# Reading a minibinder's interface with a tail fiber assembly protein

The starting design is a helical minibinder of 72 residues, set against a tail fiber assembly protein from Pseudomonas.

Target sequence: MLMFSAFTAGFYPADEKDIYVAAGTWPVDAIEMSEAEVSEFWCVQAPDGKLLGADAGGRPAWVDIPAPSVEELTSRAVALMNQYISAATVAIAPLQDAVDLDIATDADTANLKLWKQYRVAINRVSEQPGYPATIGWPTPPV

Starting binder: QKKEEAFQIVQEIGRRYQRFQLLLYRFLAEFFLGNREKANEIYREIERKLQQSPAPTPEFQRKLERLRELVQ

Structure prediction before any mutation:
């Protein structure tokens, strides 16, 4: 039998209650779920734009997704920046070697400049007015 | 404070990815009891289910990694 908690927006198996009580994590507001509620909410993917939550009566309901925090948006942006910088650094290395050894073609020199410009732009996305909520990601060279 | 953050992460994941919700709350319960061996078993089951499901979003994966950091 499944229990629902509005406080935690979560489901709890009644037959394992003792473990949660011992851990101090059994919700005080746990209520028994109806068969219809189990069918509608348990192991059902939330509709687009929705999360599991509770209505005013403490029953399970689909509610709107809250906007991501600045911290969450920043974390996503930093992860992408690191990925793109790493890819650019890999592309730059052989081109820079060719220049350093005086064996670069005109195409090598042009490509090196494009990749370096790209890497600079990636390192500066945090300076964009919309960062971290709106980011214009630079396009890598071909 | 770590306990509160871990609980919040599990709640956030579970509200979106309910297939893992019971396992995540059970994981926290075992971790809070100090049952590290059992908690690790549950975490491995979560990882196994990730391999069997459609790939979760990078956001879900980052939250799970943060949770792992908090419970080390």
């Amino acid at each position: 039998m499944l229990m629902f908690s509005a406080f935690t927006a979560g489901f709890y198996p009644a037959d394992e209650k003792d473990i949660y009580v011992a851990a101090g994590t059994w919700p005080v507001d746990a209520i028994e779920m109806s068969e219809a509620e189990v069918s509608e909410f348990w192991c059902v993917q939330a509709p687009d734009g929705k999360l599991l939550g509770a209505d005013a009566g403490g029953r399970p309901a689909w509610v709107d997704i809250p906007a991501p925090s600045v911290e969450e948006l920043t974390s996503r942006a930093v992860a992408l920046m690191n990925q793109y910088i790493s890819a650019a650094t890999v592309a730059i290395a052989p081109l820079q070697d060719a220049v350093d050894l005086d064996i670069a073609t005109d195409a090598d020199t042009a490509n090196l400049k494009l990749w370096k410009q790209y890497r600079v732009a990636i390192n500066r996305v945090s300076e964009q007015p919309g960062y971290p909520a709106t980011i214009g990601w630079p396009t890598p060279p071909v | 404070q770590k306990k509160e953050e871990a609980f919040q992460i599990v709640q956030e994941i579970g509200r979106r990815y309910q297939r893992f919700q019971l396992l995540l709350y059970r994981f926290l319960a075992e971790f809070f009891l100090g049952n590290r061996e059992k908690a690790n078993e549950i975490y491995r089951e979560i990882e196994r289910k990730l391999q069997q499901s459609p790939a979760p979003t990078p956001e879900f994966q980052r939250k799970l990694e943060r949770l792992r950091e908090l419970v080390q």

The binder's first helix lies by the target's Thr8 and the strand holding Leu51 and Leu52. Its second helix crosses the target's Ala9–Pro13 strand and continues along the helical stretch from Glu16 to Ala23. Its fourth helix approaches the target's Glu72 and Arg76.

Every structure and binding outcome here comes from computer modelling, with nothing measured. Each step mutates the binder and is compared with the best design so far.

## The first helix and the charged contacts

Problem: True or false: Gln11→Ala + Glu59→Asn would favor binding.

Solution: False; predicted binding is far worse. Binder Gln11 hydrogen-bonds to the backbone of target Thr8, and binder Glu59 forms a salt bridge with target Arg76. Alanine cannot make that side-chain bond and asparagine has no charge. The variant has no reliable modelled placement, so its new contacts are unknown.

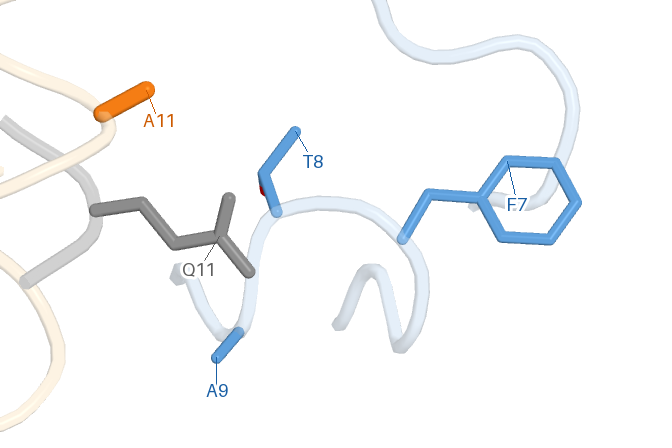
Gln11→Ala near target Phe7, Thr8 and Ala9, with the old side chain gray, the new one orange and target residues blue. Dashes in these pictures mark polar contacts in a single prediction; the description keeps to bonds found in a majority of the models.

Problem: Rate Arg16→Trp + Arg26→Glu as positive, negative or null for affinity.

Solution: Strongly negative, by prediction. Binder Arg16 only grazes target Leu51, but Arg26 pairs with target Glu16 and rests against Ile19 and Tyr20. Reversing its charge plausibly turns attraction into repulsion, though the tryptophan may contribute too.

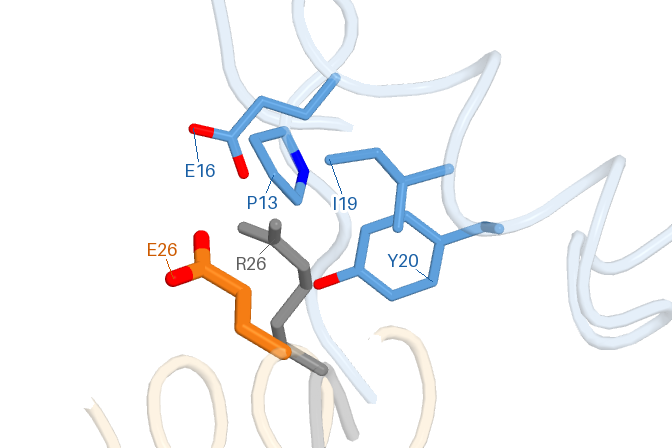
Arg26→Glu with target Glu16, Ile19 and Tyr20.

Problem: Is the interaction likely to be reinforced by Arg15→Leu + Arg26→Asn?

Solution: No, it is likely to be badly undermined. Binder Arg15 lies against target Ala9, Leu51 and Leu52, and hydrogen-bonds to Leu52's backbone. Leucine keeps hydrophobic bulk without the polar tip, while asparagine at 26 gives up the salt bridge. No convincing complex emerges.

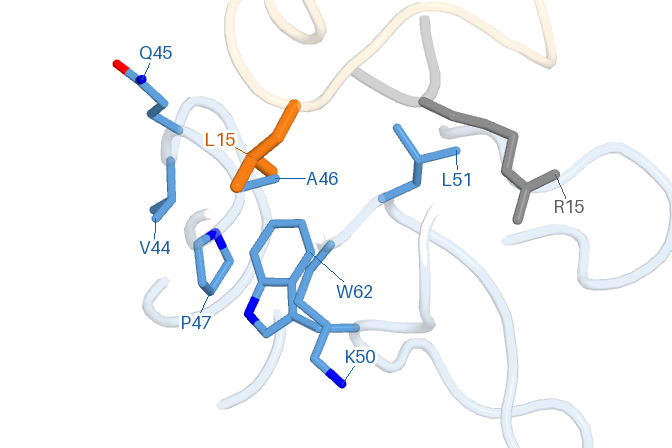
Arg15→Leu, overlaid on the earlier pose, near target Gln45, Leu51 and Trp62.

Problem: Does Arg15→Pro + Arg62→His make the binder stick better?

Solution: No, modelled binding is much worse. Binder Arg15 shares a main-chain hydrogen bond with target Leu52, and proline, lacking an amide hydrogen, may distort the helix there. Histidine at binder position 62 should ease repulsion from target Arg76, but any relief is insufficient.

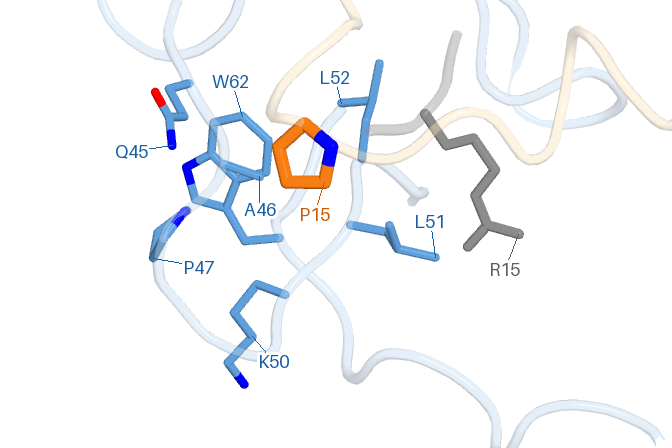
Arg15→Pro, overlaid on the earlier pose, near target Leu51, Leu52 and Trp62.

Problem: How would you characterise the impact of Glu30→Ala + Glu59→Arg on the bound state?

Solution: The modelled bound state is destabilised. Binder Glu30 scarcely meets target Ile19, while Glu59 sits between repulsion from target Glu72 and attraction to Arg76. Arginine would reverse both relationships, but the placement is too uncertain to show whether it does.

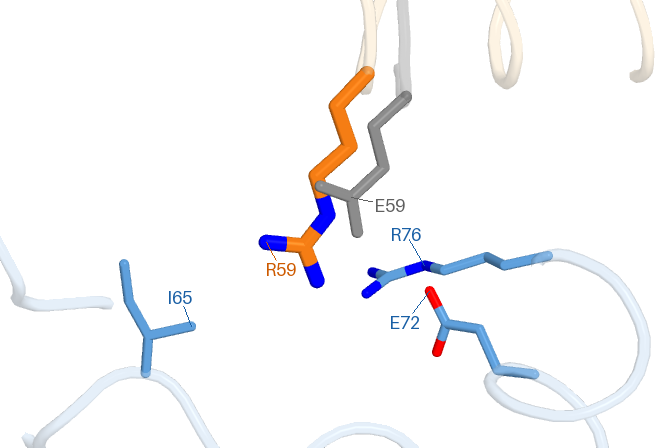
Glu59→Arg with target Ile65, Glu72 and Arg76.

Problem: Does Gln11→Arg + Glu45→Arg improve complementarity at the interface?

Solution: No, predicted binding is about unchanged. Binder Arg11 still leans on target Thr8, and its hydrogen bond moves to the neighbouring Phe7 backbone. Binder position 45 makes no lasting contact either way. Binder Phe7 stops packing against target Thr8, as does Arg15 against target Leu52. The starting design remains the best so far.

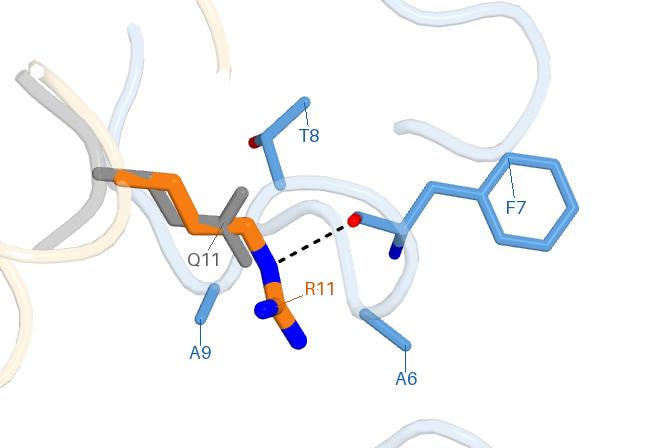
Gln11→Arg with target Phe7, Thr8 and Ala9.

## Along the target's strands

Problem: True or false: Gln21→Glu + Glu30→Arg would favor binding.

Solution: False; binding is predicted to fall sharply. Binder Gln21, in the second helix, hydrogen-bonds to the backbone of target Ala9 and Phe11. An amide can both donate and accept, whereas charged glutamate only accepts, which may leave a backbone partner unsatisfied. The charge reversal at peripheral position 30 could also matter.

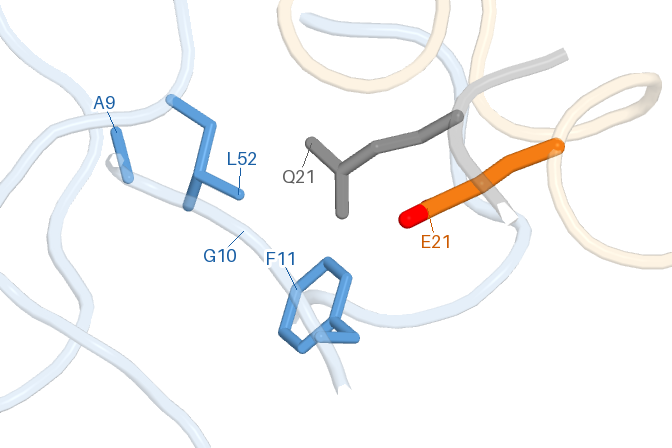
Gln21→Glu with target Ala9, Gly10 and Phe11.

Problem: Is Arg16→Asp + Gln21→Leu positive, negative or null for affinity?

Solution: Most likely very negative, according to the model. Leucine could cover target Gly10 and Phe11 as binder Gln21 does, but its side chain cannot hydrogen-bond to the strand. Aspartate also reverses the binder's charge beside target Leu51.

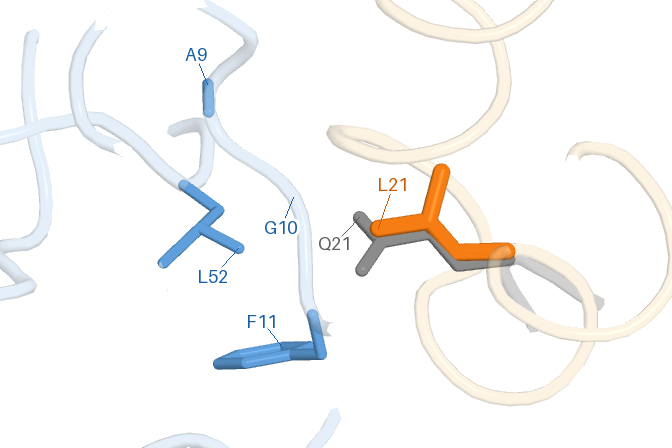
Gln21→Leu, overlaid on the earlier pose, with target Ala9, Gly10 and Phe11.

Problem: Would Arg16→Tyr + Leu22→Phe reinforce the interaction?

Solution: No, it is expected to weaken greatly. Binder Leu22 nestles among target Phe11, Tyr12, Pro13 and Trp42. Phenylalanine suits that aromatic company chemically but may be too large. With no dependable pose, its effect cannot be separated from that of Tyr16.

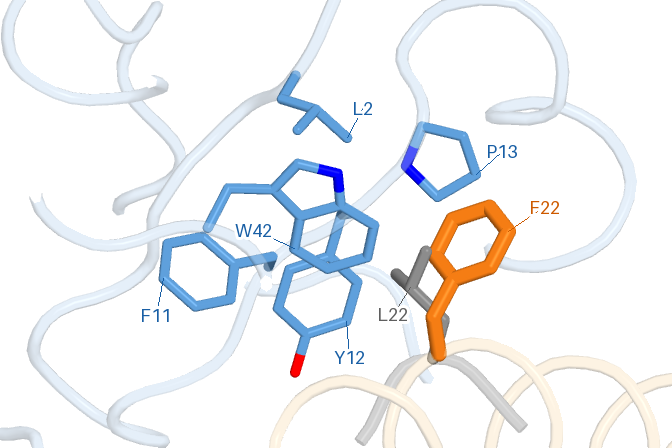
Leu22→Phe with target Phe11, Pro13 and Trp42.

Problem: Does Gln11→Leu + Leu33→Ser help the binder hold on?

Solution: No, the computed hold is far weaker. Binder Leu33 covers target Ala22 and Ala23, a nonpolar patch that small, polar serine probably serves poorly. Leucine at 11 also cannot keep the hydrogen bond to target Thr8.

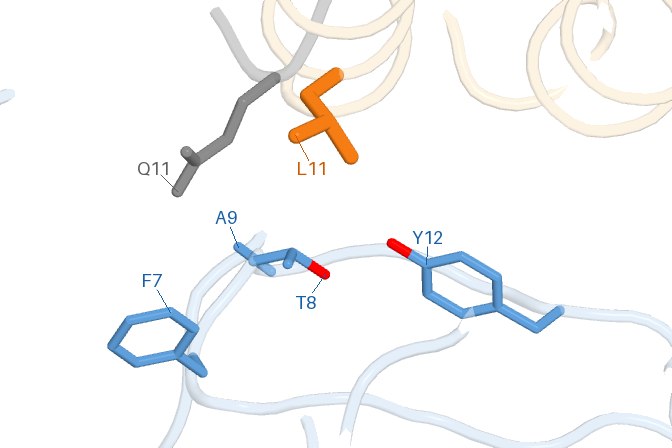
Gln11→Leu with target Phe7, Thr8 and Tyr12.

Problem: What does Gln11→Glu + Arg16→Glu do to the bound state?

Solution: It is heavily destabilised in the model. Both mutations add negative charge to the binder's first helix, beside target Thr8 and Leu51. Neither neighbour offers a compensating charge, so burying these carboxylates may be costly.

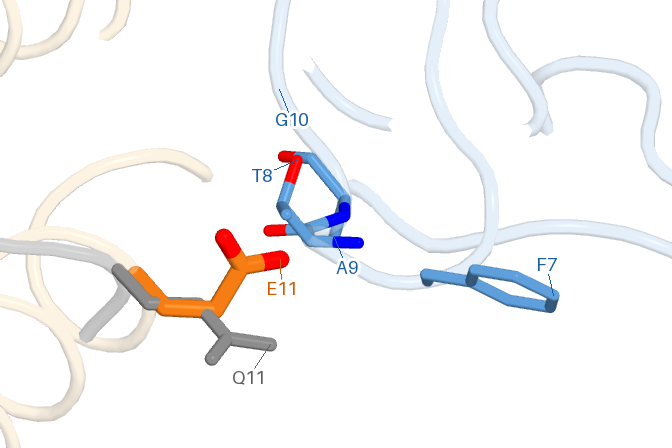
Gln11→Glu, overlaid on the earlier pose, with target Phe7, Thr8 and Ala9.

Problem: Does Arg16→Asn + Gln18→Met make a better fit with the target?

Solution: No, predicted binding worsens greatly. Binder Gln18, in the loop after the first helix, rests on target Leu52 and Trp62. Methionine looks reasonable for that hydrophobic surface, and Arg16 makes little contact, so the known contacts do not explain the drop.

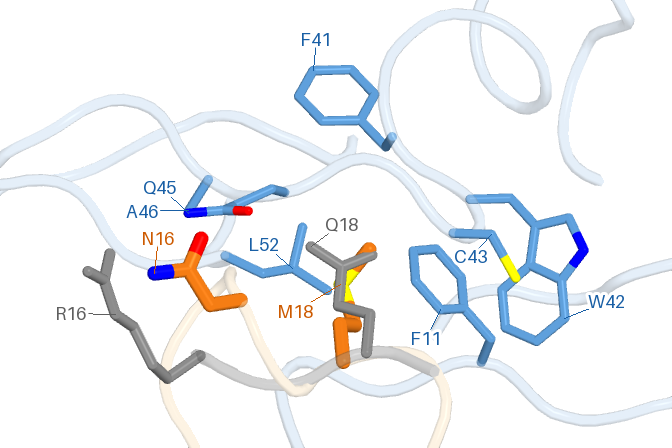
Gln18→Met + Arg16→Asn, overlaid on the earlier pose, near target Cys43, Gln45 and Leu52.

Problem: True or false: Gln11→Tyr + Arg15→Leu would favor binding.

Solution: False; it would strongly disfavor modelled binding. Tyrosine might still cover target Thr8, but leucine again removes the binder's long, polar side chain beside target Leu52. That recurrence casts suspicion on Leu15 without isolating it.

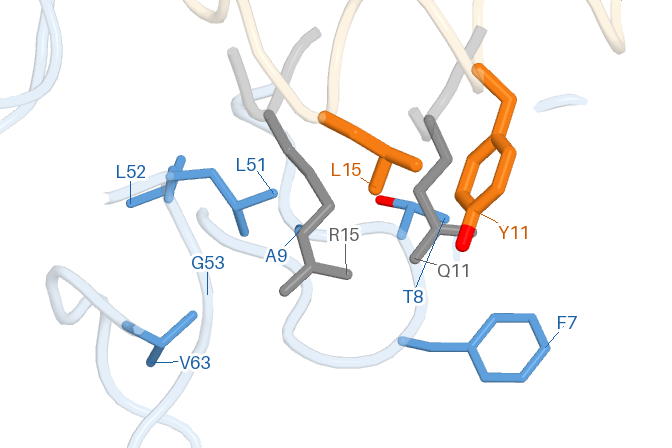
Arg15→Leu + Gln11→Tyr with target Thr8, Ala9, Leu51 and Leu52.

Problem: Rate Gln18→Ile + Leu33→Trp for its effect on affinity.

Solution: Strongly negative, in the prediction. Isoleucine puts a branched, nonpolar group in the binder loop facing target Leu52 and Trp62, and tryptophan adds bulk over target Ala22 and Ala23. Either could fit awkwardly, and the model finds no settled arrangement.

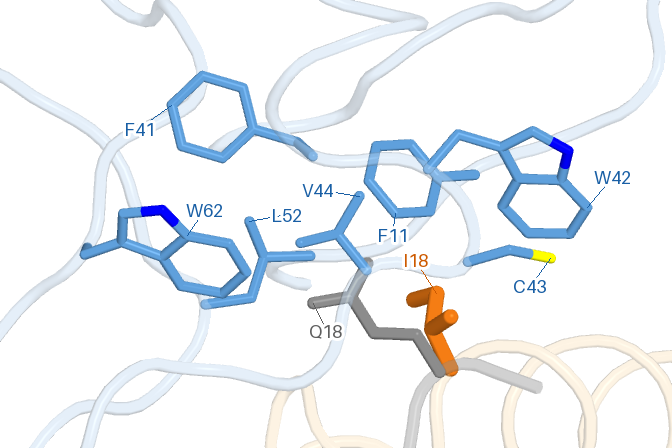
Gln18→Ile, overlaid on the earlier pose, with target Trp42, Leu52 and Trp62.

## The middle of the second helix and its neighbours

Problem: Is Leu22→Lys + Arg26→His likely to strengthen the interaction?

Solution: No, it is predicted to be severely undermined. Lysine brings a charge to the hydrophobic patch around target Phe11 and Trp42. Histidine, short and mostly neutral, probably cannot replace binder Arg26's salt bridge with target Glu16.

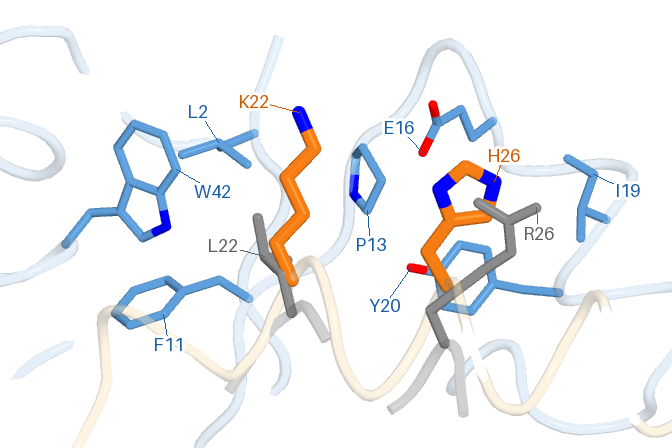
Leu22→Lys + Arg26→His with target Phe11, Glu16, Tyr20 and Trp42.

Problem: Does Gln21→Asn + Leu22→His make the binder stick better?

Solution: Yes, predicted binding improves greatly. Binder Asn21 keeps the hydrogen bonds to target Ala9 and Phe11 with a shorter side chain. Binder His22 keeps contact with target Phe11, Pro13 and Trp42, though not Tyr12. Elsewhere, binder Gln11 bonds to the target's Phe7 backbone, Arg19 meets target Cys43, and Tyr25 packs against target Thr8.

A shorter amide and a compact ring may let the helix seat more snugly, though neither can take sole credit. Both carry forward into the new best design so far.

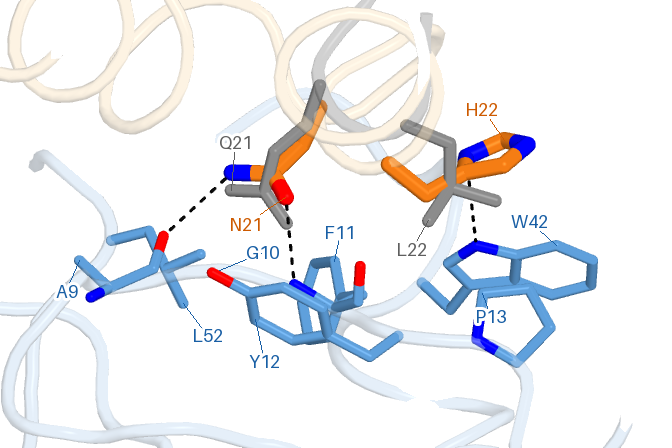
Leu22→His + Gln21→Asn with target Ala9, Phe11, Pro13 and Trp42.

## Around the target's Thr8 and Leu52

Problem: How does Gln11→Trp + Phe27→His affect the bound state?

Solution: The modelled bound state is stabilised. Binder Trp11 gives up the hydrogen bond to target Phe7 but still packs against Thr8, so that bond appears dispensable here. Binder position 27 has no consistent target contact before or after. Binder Arg16 gains a hydrogen bond involving backbone with target Gln45, which binder Pro54 now also touches. The benefit may come from this wider adjustment, and both mutations are kept.

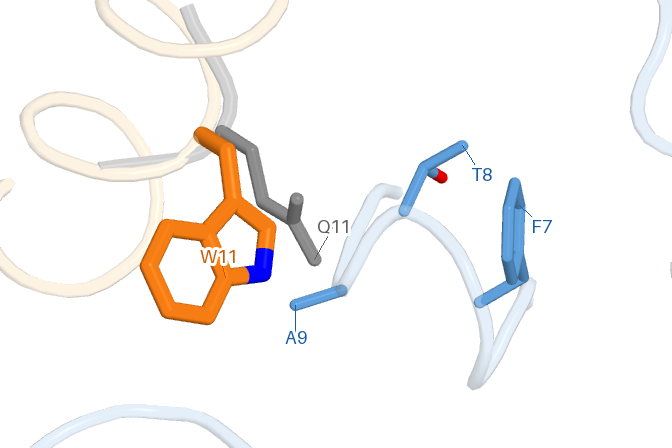
Gln11→Trp with target Phe7, Thr8 and Ala9.

Problem: Does Arg15→Gly + Arg19→Glu improve complementarity?

Solution: No, computed binding becomes far worse. Binder Gly15 retains the main-chain bond to target Leu52, but loses the other hydrogen bond there and the packing against Ala9 and Leu51. Binder Glu19 only brushes target Cys43. The bonds from binder Arg16 to target Gln45 and from Gln18 to target Ala46 also vanish, suggesting that the whole segment loosens. Neither mutation is kept.

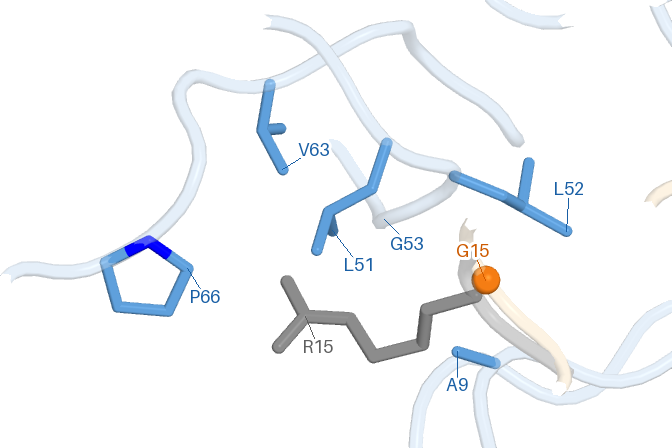
Arg15→Gly with target Ala9, Leu51 and Leu52.

## What this target wants

The best design overall carries Gln11→Trp + Gln21→Asn + Leu22→His + Phe27→His. It is predicted to bind far better than the start, with a confidently modelled interface.

Final binder: QKKEEAFQIVWEIGRRYQRFNHLLYRHLAEFFLGNREKANEIYREIERKLQQSPAPTPEFQRKLERLRELVQ

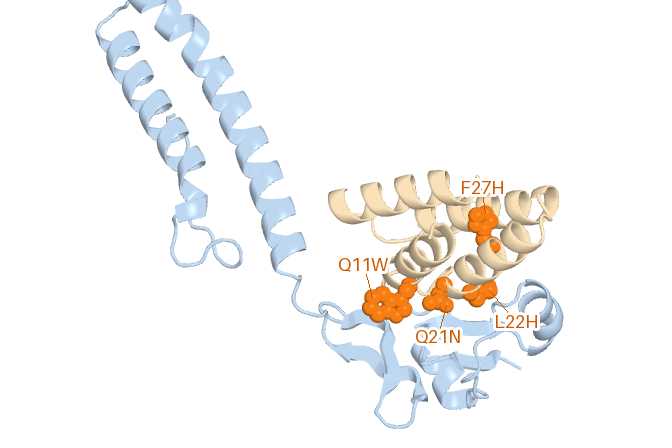
The final complex, with the target pale blue, the binder pale orange and the side chains that differ from the start as orange spheres.

Since the mutations come in pairs, lessons about single positions are inferences. The predictions favor a binder that satisfies the target's exposed backbone: Arg15 at target Leu52, Gln18 at Ala46, Tyr25 at Thr8, and an amide at 21, best seen as asparagine, at Ala9 and Phe11. They favor compact histidine at binder position 22, against target Phe11, Pro13 and Trp42, and accommodate tryptophan at 11 over Thr8.

The best modelled design also keeps Arg26 and Glu59 opposite target Glu16 and Arg76, Arg16 and Arg19 by target Gln45 and Cys43, and Leu33 over the target's alanines.

The predictions argue against replacing binder Arg15 or Arg26, putting an acid or leucine at 21, and putting lysine or phenylalanine at 22. They also discourage adding negative charge to the first helix and the loop after it, or assuming that a hydrophobic target surface will welcome any hydrophobic side chain.